# Fitting a minibinder to an Ig-like domain of IGSF10

A protein surface that mixes greasy and charged side chains poses a chemical problem. Covering the greasy ones is favorable, but any charge covered along with them loses its water and needs a partner in exchange. Our target, an Ig-like C2-type domain of human immunoglobulin superfamily member 10 (IGSF10), presents such a mixture on its β-strands.

The target sequence is: PRIEAASQKRTEVNFGDKLLLNCSATGEPKPQIMWRLPSKAVVDQQHRVGSWIHVYPNGSLFIGSVTEKDSGVYLCVARNKMGDDLILMHVSLR

The starting binder, 84 residues long, is: MSEREIRRIRRRVERRLGRRYEFVRERPTGDDFIEALNDADFVVPFRDGSLEISVFRLDDGSTVLVLFRDHGRLGFLEFREVRR

Each variant is made from the best design so far, called the current lead, and compared with it. All structures and binding effects here are computed, and would take experiments to confirm.

## N38Y + R69F

What happens when aromatic rings replace two polar binder residues, N38 in helix 2 and R69 in strand 4?

The variant underperforms in silico. It gives up an amide and a positive charge for bulk, but neither it nor the starting design can be placed reliably on the target, so contacts cannot explain the result. Nor can we divide the blame between the mutations. The starting design remains the current lead.

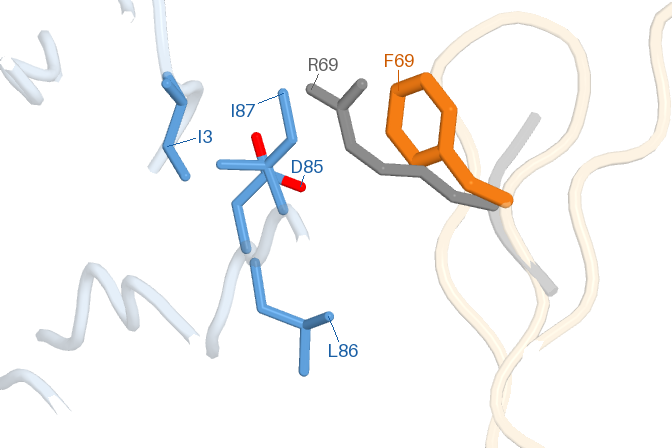
R69F is shown near target I3, D85, L86 and I87, with the old side chain gray, the new one orange and target residues blue. In every panel, a dashed line is a polar contact in that particular model; the text follows the consensus of the predictions, so the two can differ.

## L67Y

Does it matter whether position 67, in binder strand 4, holds leucine or tyrosine?

The score hardly distinguishes them. Tyrosine brings a ring and a hydroxyl group, yet the binding geometry stays uncertain, leaving no contacts to compare. L67 stays.

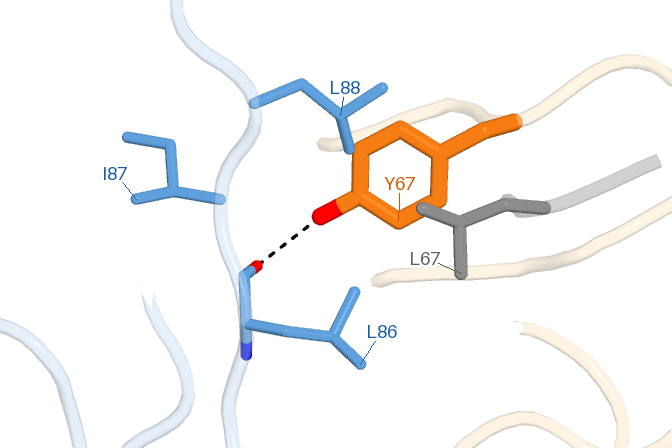
L67Y is shown with target L86, I87 and L88.

## P45D

How does the binder fare with aspartate in place of the proline at position 45, in strand 2?

It is predicted to bind more tightly, and it now takes a well-defined position on the target. D45 forms salt bridges with target K9 and R10 and a hydrogen bond with target H90. A carboxylate suits this basic cluster and plausibly anchors the binder. Removing proline, which lacks a backbone NH and fits strands poorly, may also contribute. P45D is carried forward.

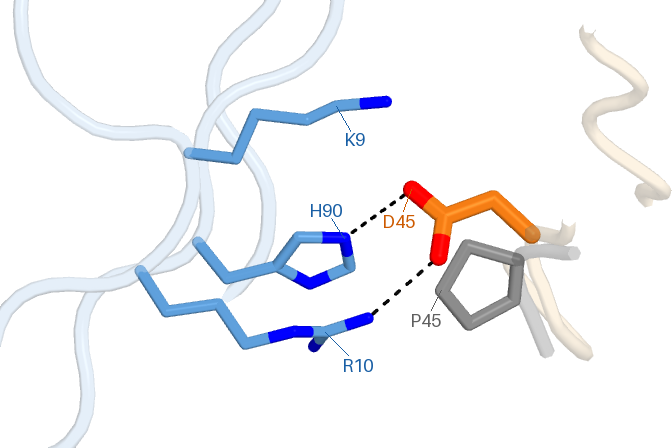
P45D is shown with target K9, R10 and H90.

## F42N + L74Y

What comes of making two binder strand residues more polar, F42 in strand 2 and L74 in strand 5?

Together the mutations are predicted to diminish binding. In the current lead, F42 rests against target V73, L88 and H90, and L74 against target L86; the variant has no dependable placement. Asparagine probably cannot replace the ring's nonpolar surface, and tyrosine may fit poorly where leucine sits, but neither is tested alone. Both are dropped.

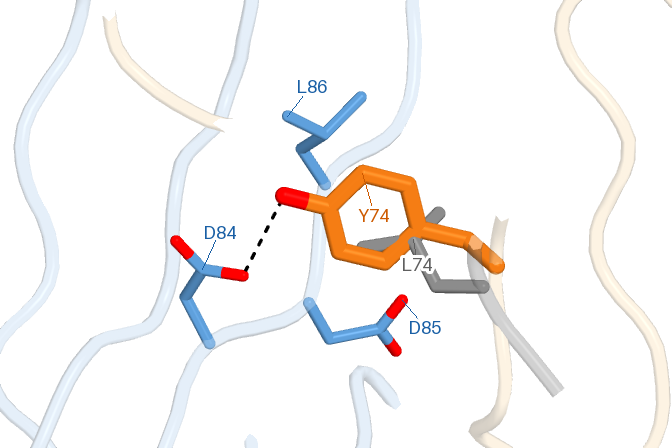
L74Y is shown with target D84, D85 and L86.

## I34F

Is a ring preferable to the branched I34 in binder helix 2?

Here the swap is predicted to be harmless, with no clear gain. Isoleucine contacts target V77, while phenylalanine also reaches target M34, V42 and R79. Elsewhere, the backbone of binder A40 gains a hydrogen bond to target R36, and that of binder N38 loses one to target K40. Touching more residues need not mean a better fit. The current lead keeps I34.

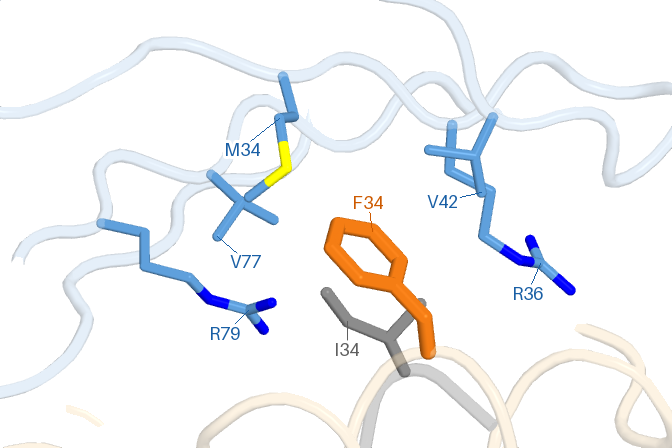
I34F is shown with target M34, R36, V42, V77 and R79.

## D31E

What does one extra methylene do to the acidic D31 in binder helix 2?

Predicted binding is about the same. D31 makes a salt bridge with target R79, whereas E31 only grazes it. That bridge therefore seems to contribute little, as is common when water competes for both charges. D31 is retained.

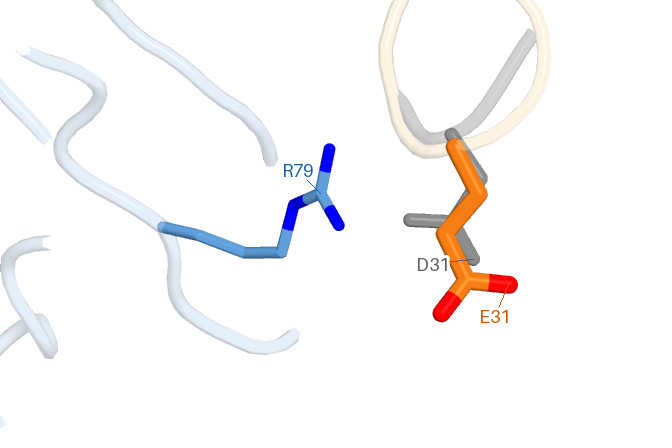
D31E is shown with target R79.

## R69I

How does isoleucine, a residue at home in strands, compare with R69 in binder strand 4?

It is far inferior by the score. R69 forms a salt bridge with target D85 and a hydrogen bond to the backbone of target L86. An isoleucine side chain can make neither, which may be why the complex is no longer modelled with confidence. The arginine stays.

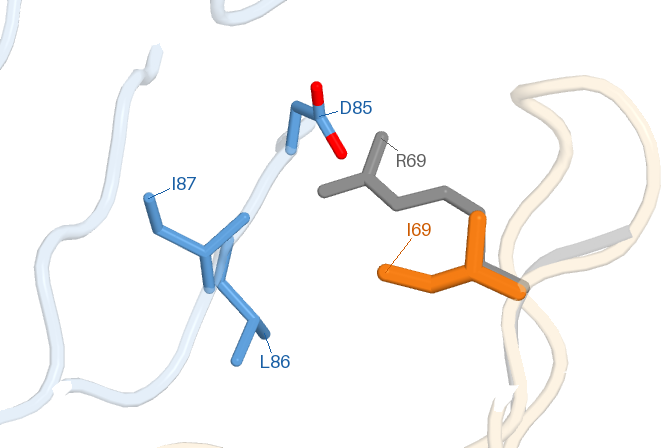
R69I is shown with target D85, L86 and I87, with the variant overlaid on the earlier design's pose.

## G30E

What if G30, in binder helix 2, acquires an acidic side chain?

The variant is predicted to bind more weakly. The glycine backbone hydrogen-bonds to target R79 and D84, but with glutamate the binder's position becomes uncertain. One possible cause is a new negative charge close to target D84 and to nonpolar surface. The mutation is set aside.

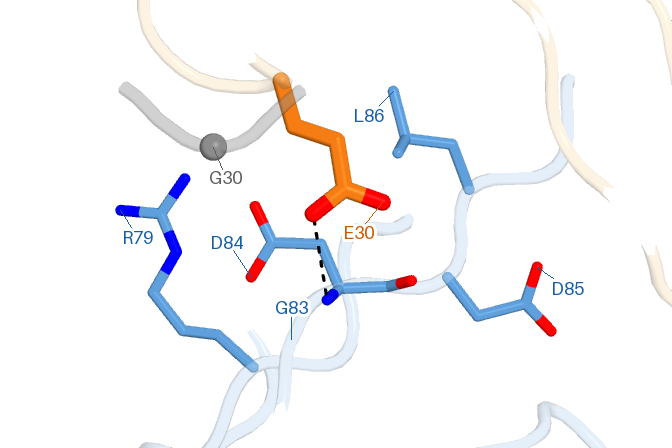
G30E is shown with target R79, G83, D84, D85 and L86.

## D39S

Does trading the charge of D39, in binder helix 2, for a small hydroxyl make a difference?

In silico, the mutation is essentially neutral. Either residue only brushes target K40, suggesting that the charge does little here. Nearby contacts shuffle: binder I34 reaches target M34 and V42, and the binder A40 backbone bonds to target R36, while binder D31 loses its bridge to target R79 and binder N38 its backbone bond to target K40. The current lead is unchanged.

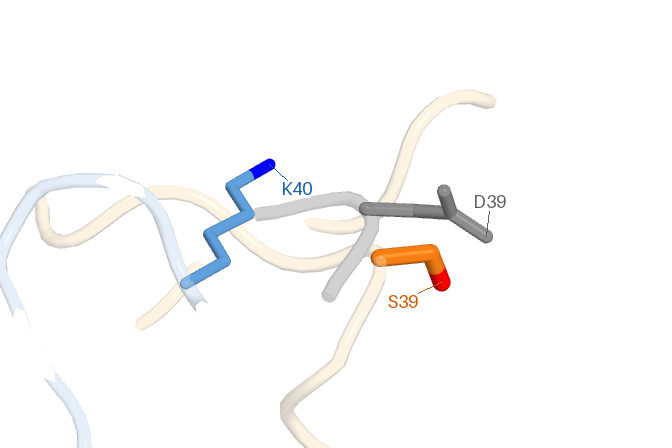
D39S is shown with target K40.

## L37N

What is the effect of replacing L37, in binder helix 2, with a polar residue of similar size?

This mutation is predicted to be very harmful. L37 hydrogen-bonds through its backbone to target R36, and the variant finds no reliable arrangement on the target. Asparagine has the same backbone, so that bond alone does not explain the loss. Leucine's nonpolar side chain may help seat the helix, and it is kept.

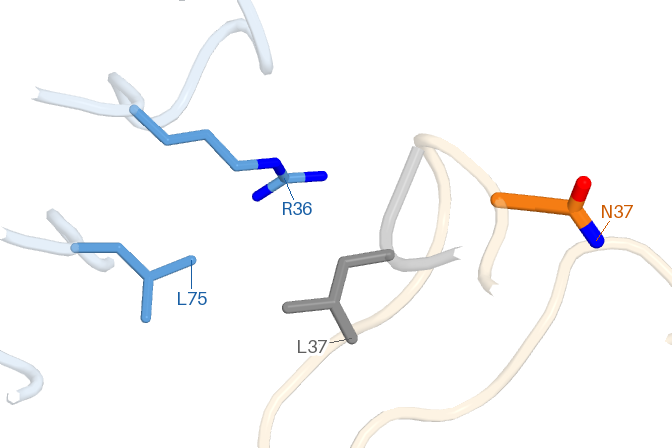
L37N is shown with target R36 and L75, with the variant superimposed on the earlier design's pose.

## F56W

How does the interface respond to a larger ring at position 56, in binder strand 3?

The tryptophan variant outperforms the current lead in silico. F56 lies against target L88, whereas W56 lies against target L75. Meanwhile binder R69 gains contact with target I87 and loses its hydrogen bond to the target L86 backbone. The broader indole probably covers this leucine-rich surface better. F56W joins P45D in the current lead.

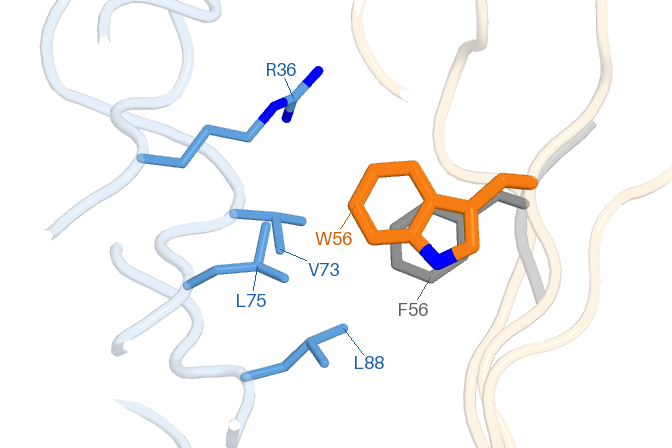
F56W is shown with target R36, V73, L75 and L88.

## G30L

What if G30, in binder helix 2, takes a nonpolar side chain?

Leucine is predicted to boost binding. In place of glycine's backbone bonds to target R79 and D84, it nestles against target V77, D84 and L86. Binder N38 also gains a hydrogen bond to target R36, and binder W56 reaches target L88. In exchange, binder F33 leaves target L86, and target K40 loses a hydrogen bond from the binder A40 backbone and a salt bridge from binder D41.

Set beside G30E, this suggests that there is room for a side chain and that a nonpolar one suits it. G30L is carried forward.

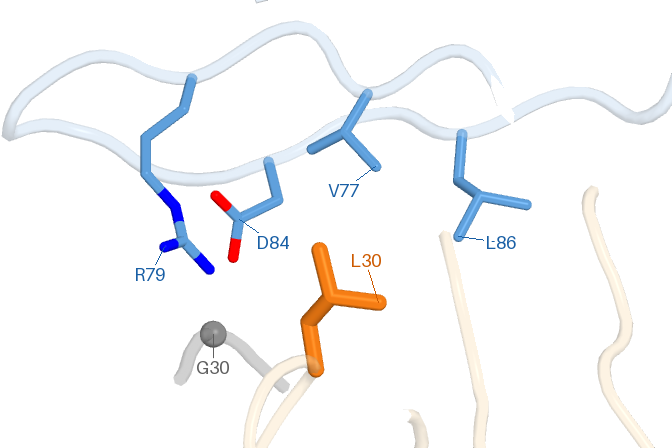
G30L is shown with target V77, R79, D84 and L86.

## N38D

Does turning the amide of N38, in binder helix 2, into a carboxylate change anything?

The two designs are about level by the score. A hydrogen bond to target R36 becomes a salt bridge, while the packing and backbone bond with target K40 persist. The added attraction may be offset by the cost of drawing a charge out of water. N38 stays.

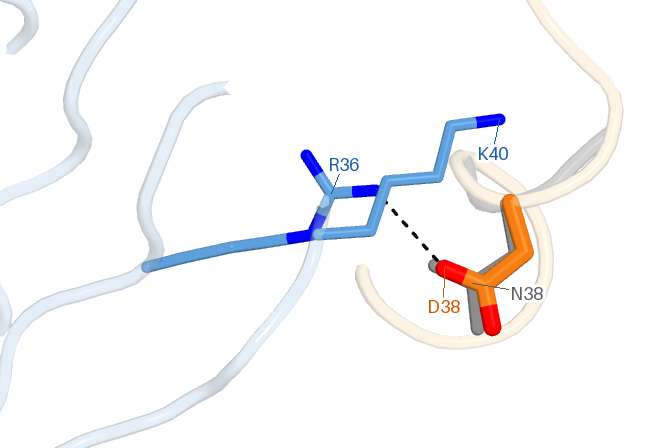
N38D is shown with target R36 and K40.

## R27F + I34F

What do two phenylalanines do, one at position 27 in a binder loop and one at position 34 in helix 2?

The pair is predicted to be helpful. Position 27 has no lasting contact with the target before or after. I34 only skims target R36 and V77 in the current lead, whereas F34 presses against both and against target L75 and L86. Binder F42 loses its contact with target L88.

The new packing is a tempting explanation, but I34F alone was neutral in an earlier lead. Its changed surroundings may matter, or R27F may act indirectly, so the credit belongs to the pair. Both enter the current lead.

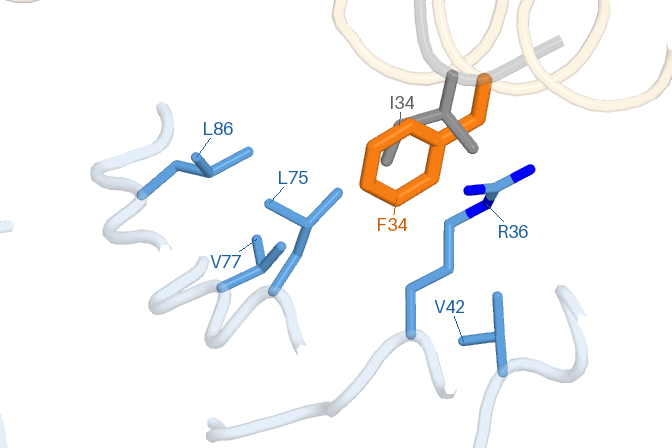
I34F is shown with target R36, V42, L75, V77 and L86.

## L30R

How does a long, positively charged side chain compare with L30 in binder helix 2?

Arginine is inferior by the score. Like leucine it contacts target V77 and L86, and it also reaches target M34 and forms a salt bridge with target D84. However, its charge lies close to that of target R79. Repulsion and the cost of partly burying a charge plausibly outweigh the bridge. L30 is retained.

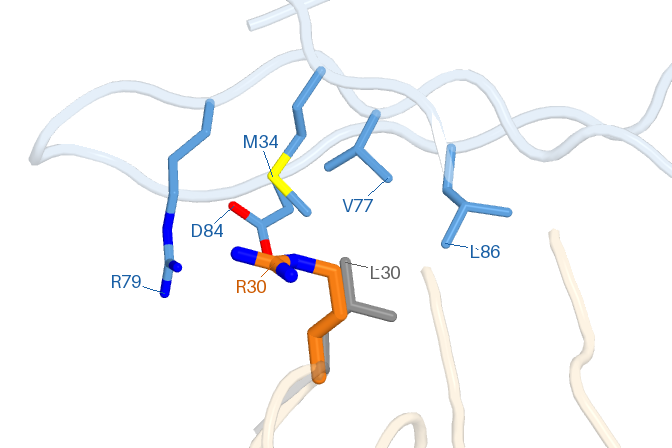
L30R is shown with target M34, V77, R79, D84 and L86.

## R69D + G72N

What follows from reversing the charge of R69, in binder strand 4, while giving the loop residue G72 an amide?

The combination is predicted to diminish binding. Although it sits near the positive target R2, R69 pairs with target D85, lies against target I87 and, in the current lead, again bonds to the target L86 backbone. D69 instead puts a negative charge beside target D85. Binder G72 scarcely meets target R2 and D85, while N72 hydrogen-bonds to that arginine.

The charge reversal is the likelier cause, given R69I, though the mutations are not separated here. Neither is kept.

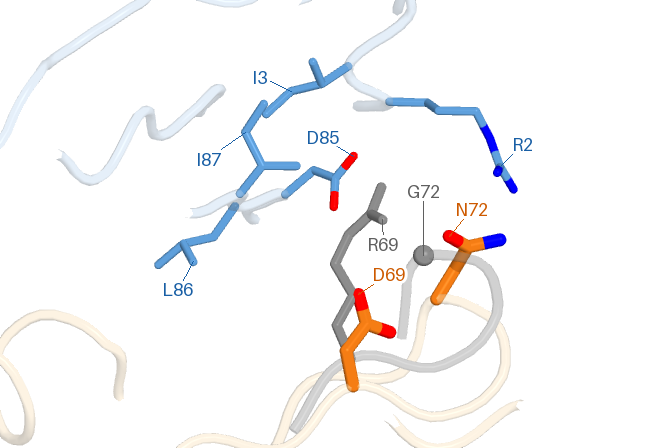
R69D + G72N is shown with target R2, I3, D85, L86 and I87.

## What this target wants from a binder

The best design overall carries R27F + G30L + I34F + P45D + F56W. It far outperforms the starting design in silico, and its interface is modelled with confidence.

Its sequence is: MSEREIRRIRRRVERRLGRRYEFVREFPTLDDFFEALNDADFVVDFRDGSLEISVWRLDDGSTVLVLFRDHGRLGFLEFREVRR

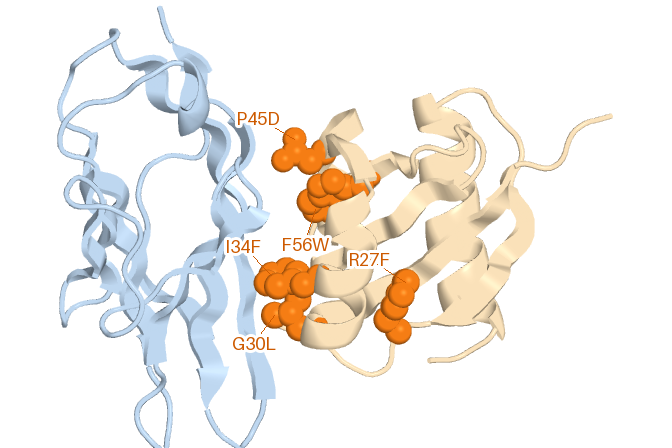
The whole final complex is shown with the target pale blue, the binder pale orange and side chains that differ from the start as orange spheres.

The predictions favor nonpolar cover over target V73, L75, V77, L86 and L88. Binder helix 2 supplies leucine at 30 and phenylalanine at 34, the latter favored only in a later lead and together with R27F. The strands supply tryptophan at 56, along with F42, L67 and L74. Leucine is also strongly preferred to asparagine at binder position 37, which rests on target R36 in the final model.

Around that patch, the predictions favor two charged anchors: aspartate at binder position 45, facing target K9, R10 and H90, and arginine at 69, facing target D85. Binder positions 31, 38 and 39 tolerate the polar swaps tried, so salt bridges do not all appear to count equally.

They disfavor replacing the arginine at 69, leaving proline at 45, putting either charge at 30, and making 42 and 74 more polar together. Before adding a charge, look at all its neighbors: on this surface, a good partner can sit right beside a like charge.